Student: How does an antibody grip a helical surface where small alanines lie among charged side chains? The target is 7,8-dihydroneopterin aldolase from Halothiobacillus, and the binder is an Fv.

Target: MSAKLSTADDWDWIVIDQLEFDAIIGIYPHEREQVQPLRVDLRLGVEPIHAAVQSDDISTTVDYQRVCETVMALAQSGQFNLVETLAQRCADALFAAFPIQAIQLSVSKPLALPYTRGVGVEIFRRRPVVEFEL

Starting design: VH: QVQLVQSGAEVKKPGASVKVSCKASGYTFKSYFMNWMRQAPGQGLEWMGWILPVEGFAKYADKFQGRVTFTLDTSISTAYMELSRLRSDDTAVYYCARSNGNTDVLEYWGQGTLVTVSS VL: DVVMTQSPLSLPVTLGQPASISCRSSQSLLSILGYNDLHWYLQKPGQSPQLLIYKASNRASGVPDRFSGSGSGTDFTLKISRVEAEDVGVYYCMQTLQYPYTFGQGTKLEIK

Tutor: It must cover nonpolar surface while accommodating charges that are costly to remove from water. Every structure and outcome here is computed, not measured. H: and L: mark the binder's heavy and light chains, each numbered sequentially; target residues have no prefix. Each mutant is compared with the template, the best design so far.

Student: What does L:D37Y do in CDR-L1?

Tutor: It ranks worse. L:Asp37 has no stable target contact, and the mutant cannot be placed reliably, so the cause is unclear.

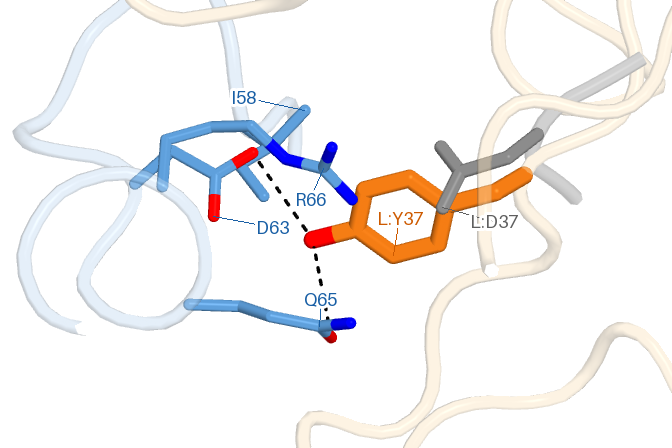
L:D37Y near Ile58, Asp63, Gln65 and Arg66, with the old side chain gray, the new one orange and target residues blue. Only one of the repeated predictions is pictured each time, with dashes for its possible hydrogen bonds; only those that persist from model to model count as bonds in the text.

Student: And H:F33L in CDR-H1?

Tutor: Worse too. H:Phe33 only grazes Thr70 and Ala97, and leucine leaves the binding geometry uncertain.

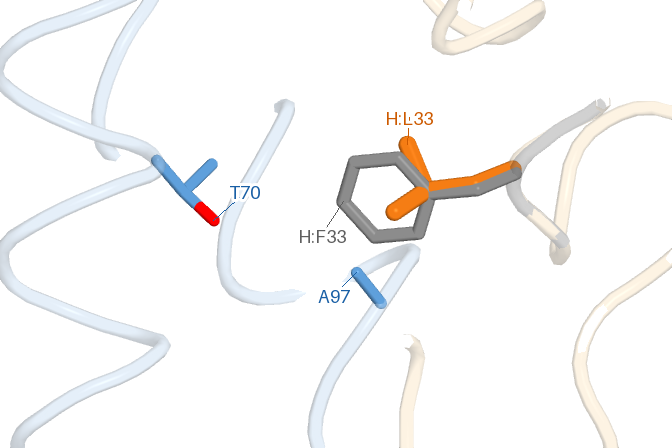
H:F33L overlaid on the template's pose, near Thr70 and Ala97.

Student: What about H:G101V in CDR-H3?

Tutor: That ranks worse. H:Gly101 brushes Arg66, Ala97 and Phe98. Valine may crowd or stiffen the loop, but there is no dependable pose to check.

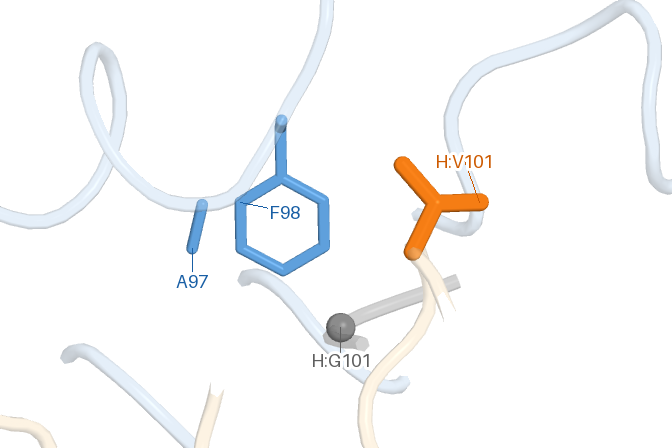
H:G101V overlaid on the template's pose, near Ala97 and Phe98.

Student: How does L:T96N fare in CDR-L3?

Tutor: It ranks better and becomes the template. Threonine hardly reaches Arg66, whereas asparagine hydrogen-bonds to it through both side chain and backbone. An amide oxygen suits arginine's donors, which plausibly explains the gain. Elsewhere, H:Thr103 gains a backbone hydrogen bond to Arg66 and H:Asn102 meets Phe98, though H:Asp104 loses its salt bridge to Arg66.

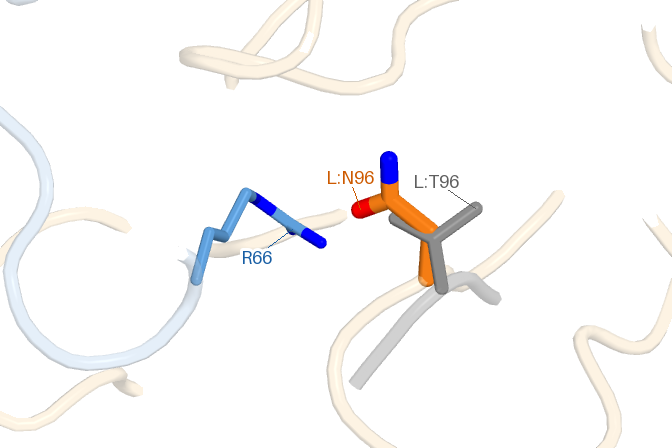
L:T96N beside Arg66.

Student: And L:Y35I in CDR-L1?

Tutor: It ranks about level, so tyrosine stays. Isoleucine still rests against Ile58 but loses the hydrogen bond to Asp56. H:Asn102 trades its bond to the Ile58 backbone for contact with Pro99.

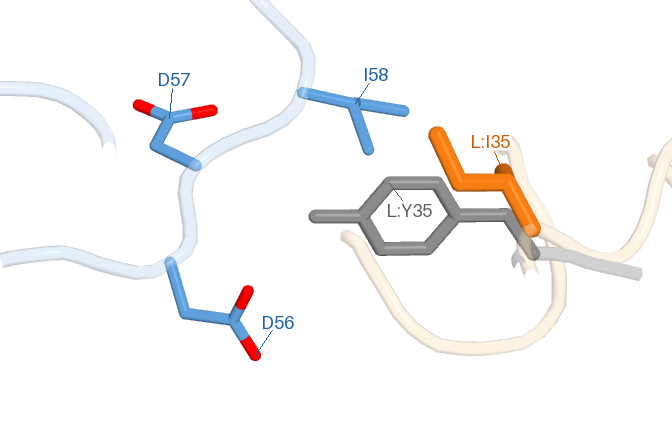
L:Y35I with Asp56, Asp57 and Ile58.

Student: What comes of H:L52F + L:Y99F?

Tutor: The pair ranks better, and both are kept. In CDR-H2, H:Phe52 covers Ala96 as well as leucine's partners, Ala93 and Ala97; small alanines can leave room for a broad ring. In CDR-L3, L:Phe99 lies against Glu69 as tyrosine does. H:Val54 gains packing against Asp92 and Ala93, H:Glu55 shifts from Ala93 to Leu74, and backbone hydrogen bonds to Arg89 and Arg66 disappear. Wider coverage may be the benefit, but neither change is isolated.

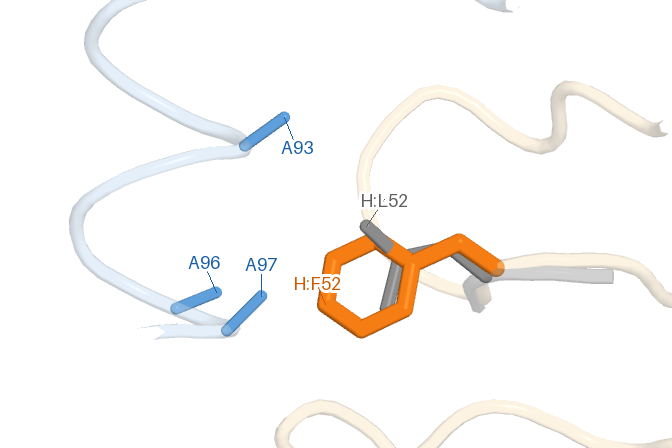
H:L52F with Ala93, Ala96 and Ala97.

Student: What about L:F99R?

Tutor: It ranks worse. Arginine forms a salt bridge with Glu69 but brings positive charge near Arg66, and L:Leu97 loses its backbone hydrogen bond to Gln65. Those costs, with the lost ring packing, probably outweigh the bridge.

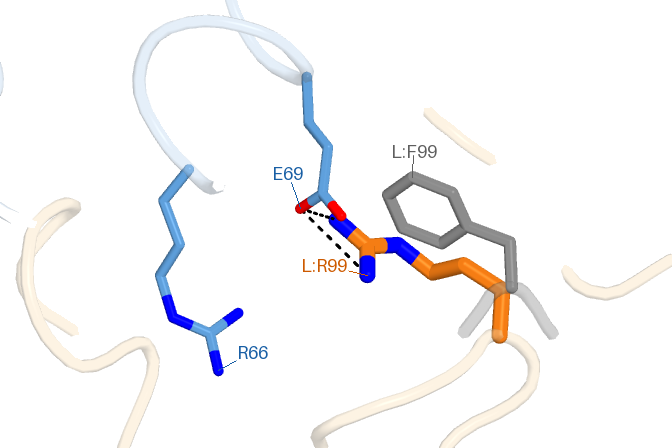
L:F99R with Arg66 and Glu69.

Student: And H:G101S + H:N102S?

Tutor: This mutant ranks worse. H:Ser101 bonds to the Ala97 backbone and touches Phe98, and H:Asp104 regains its salt bridge. However, H:Ser102 keeps neither asparagine's hydrogen bonds to the backbone of Ile58, Thr61 and Asp63 nor its packing. Serine may be too short there, though either change could be responsible.

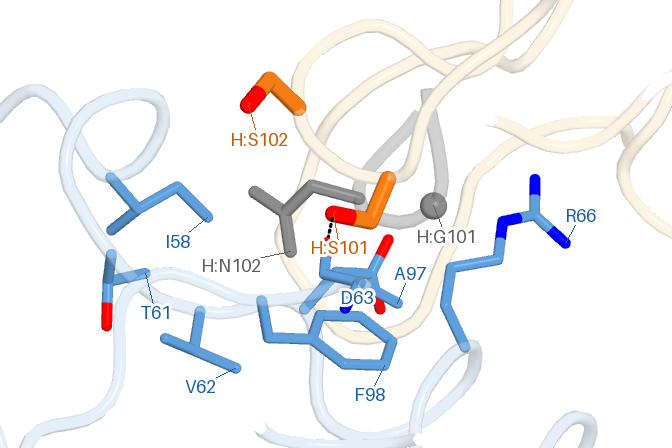
H:G101S + H:N102S with Ile58, Thr61, Asp63, Ala97 and Phe98.

Student: How about H:G101V + L:S31H?

Tutor: Together they rank worse. Both replace glancing contacts: valine sits against Ala97 and Phe98, and histidine in CDR-L1 hydrogen-bonds to Asp63. Meanwhile, H:Asn102 loses its Ile58 bond and Asp63 packing. Valine is suspect because it also ranks worse alone, on an earlier template.

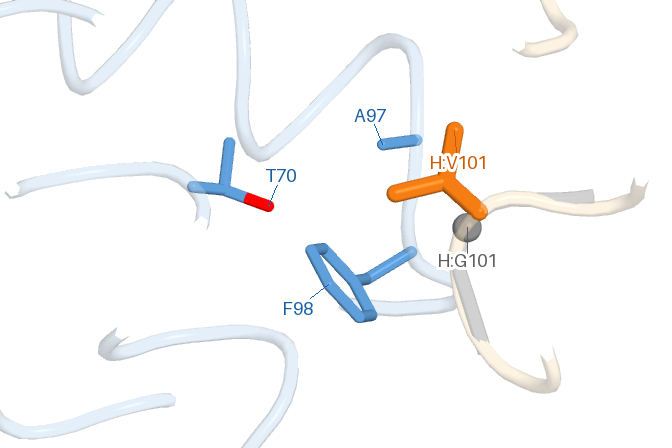
H:G101V with Thr70, Ala97 and Phe98.

Student: What does H:F57H do in CDR-H2?

Tutor: It ranks far worse. H:Phe57 spans Thr70, Ala73, Leu74 and Ala93. The mutant has no trustworthy pose, but a smaller, more polar ring presumably suits this largely nonpolar patch poorly.

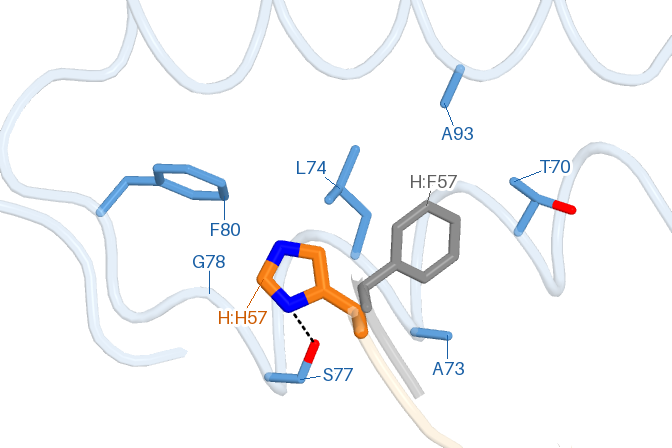
H:F57H with Thr70, Ala73, Leu74, Ala93 and their neighbours.

Student: And H:F33Q?

Tutor: Far worse. Glutamine makes no lasting target contact. H:Trp50 loses Ala73, H:Val54 loses Ala93 and H:Asn102 loses its Ile58 bond, although the H:Asp104 salt bridge returns. Since leucine also ranks worse, the phenylalanine ring may brace the surrounding loops.

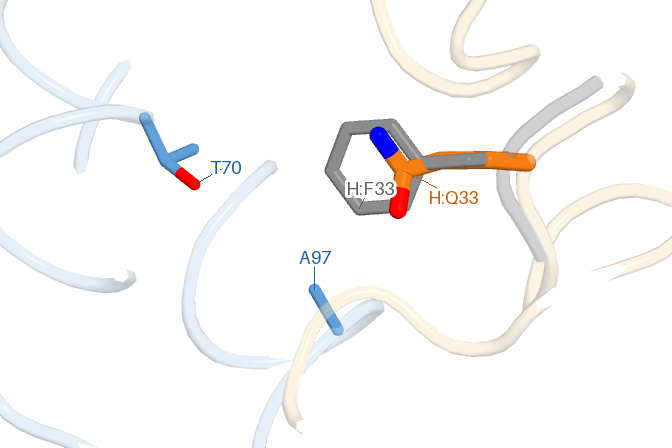
H:F33Q near Thr70 and Ala97.

Student: What happens with H:S31D + H:E55K?

Tutor: The ranking is far worse. H:Ser31, in CDR-H1, skims Ala96 and Ala97, while H:Glu55 pairs with Arg89 despite nearby Asp92. Lysine could repel Arg89, but with paired changes and an unreliable pose, that is conjecture.

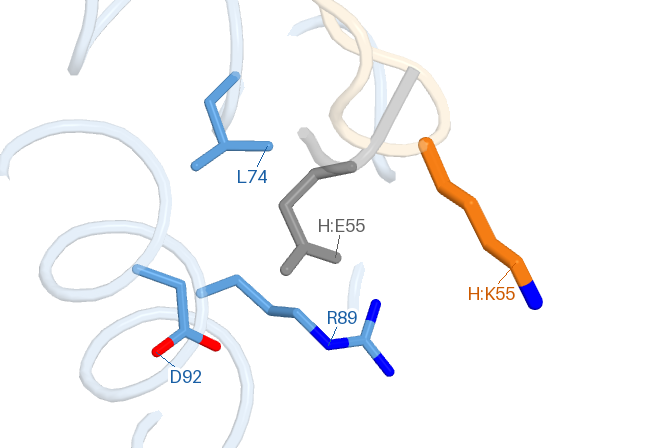
H:E55K overlaid on the template's pose, near Leu74, Arg89 and Asp92.

Student: And L:F99N?

Tutor: It ranks worse. Asparagine loses the packing against Glu69. Taken with arginine's result, this suggests a preference for a ring.

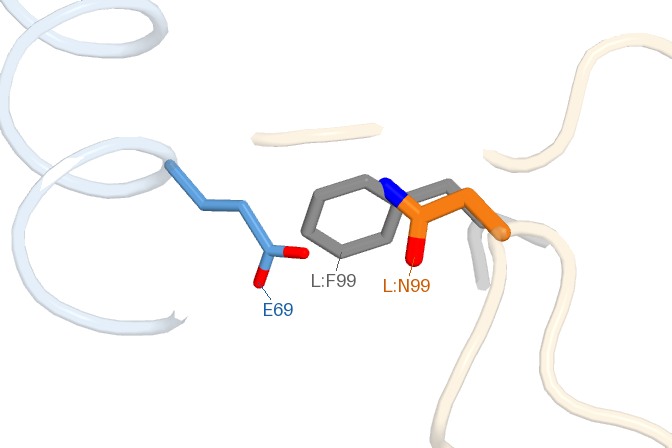
L:F99N near Glu69.

Student: What about L:I32P in CDR-L1?

Tutor: The ranking is essentially unchanged, and the template stands. Isoleucine leans on Tyr64, while proline only brushes Tyr64 and Gln65, so that packing seems dispensable.

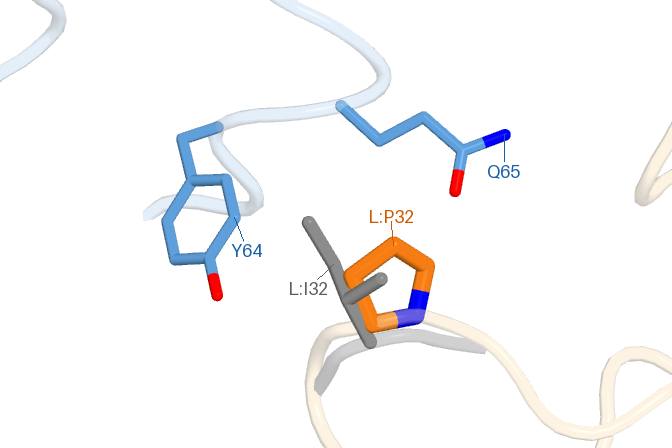
L:I32P with Tyr64 and Gln65.

Student: How does L:Y35I fare on this template?

Tutor: It is roughly a tie again and is not kept. Either side chain contacts Ile58, apparently all this position needs.

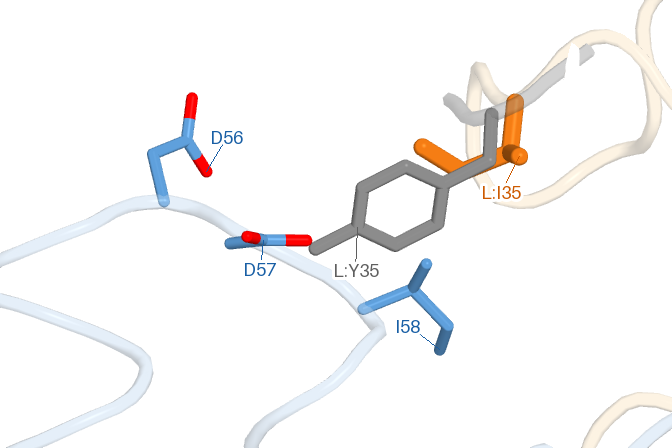
L:Y35I near Asp56, Asp57 and Ile58.

Student: And H:D104G in CDR-H3?

Tutor: It ranks better, giving a new template. Aspartate lies against Arg66 without a salt bridge at this stage. Glycine scarcely touches it, but H:Thr103 recovers its backbone hydrogen bond there, while H:Asn102 loses its Ile58 bond and Asp63 packing. Glycine may let the loop settle around the arginine.

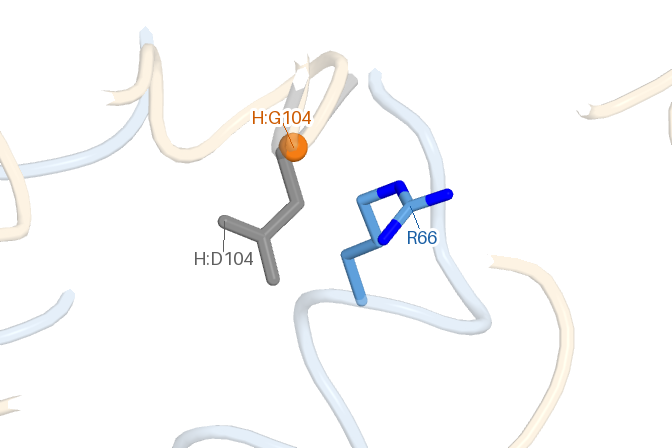
H:D104G beside Arg66.

Student: What about H:F33V + H:G101L?

Tutor: That pair ranks far worse. Leucine presses against Thr70, Ala97 and Phe98, while valine makes no sustained contact. The H:Trp50 packing, the H:Thr103 bond and an L:Tyr35 bond to the Ile58 backbone all go. Lost support and crowding are both plausible, but cannot be separated.

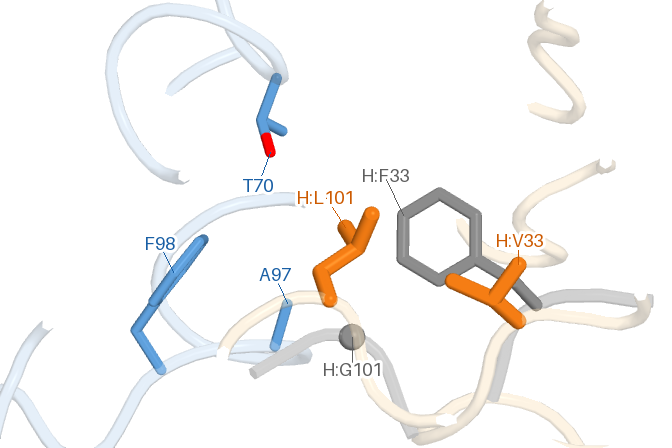
H:F33V + H:G101L with Thr70, Ala97 and Phe98.

Student: Which design is best overall?

Tutor: The one carrying H:L52F + H:D104G + L:T96N + L:Y99F. It ranks far better than the start, with a confidently predicted interface.

Final design: VH: QVQLVQSGAEVKKPGASVKVSCKASGYTFKSYFMNWMRQAPGQGLEWMGWIFPVEGFAKYADKFQGRVTFTLDTSISTAYMELSRLRSDDTAVYYCARSNGNTGVLEYWGQGTLVTVSS VL: DVVMTQSPLSLPVTLGQPASISCRSSQSLLSILGYNDLHWYLQKPGQSPQLLIYKASNRASGVPDRFSGSGSGTDFTLKISRVEAEDVGVYYCMQNLQFPYTFGQGTKLEIK

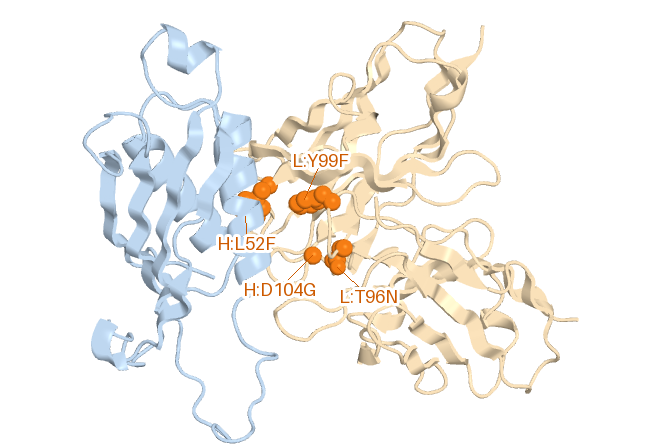
The final complex, target pale blue and binder pale orange, with changed side chains as orange spheres.

Student: So what does this target want from a binder?

Tutor: The predictions favor aromatic cover over the alanine-rich helices from H:Trp50, H:Phe52 and H:Phe57, assisted by H:Val54, with acidic H:Glu55 facing Arg89. Around Arg66, they favor hydrogen bonds from L:Asn96 and the H:Thr103 backbone, joined in the final model by a salt bridge from L:Asp37. The H:Asn102 amide reaches the target's backbone, a ring at L:Phe99 lies against Glu69, and L:Leu33 and L:Tyr35 cover Ile58, with isoleucine tolerated in place of that tyrosine.

They also favor keeping H:Phe33, H:Gly101 and H:Gly104, however little these touch the target. They disfavor bulk at H:Gly101, polar replacements for the phenylalanines tested, and positive charge from L:Arg99 near Arg66. Judge each new contact together with what its neighbours lose.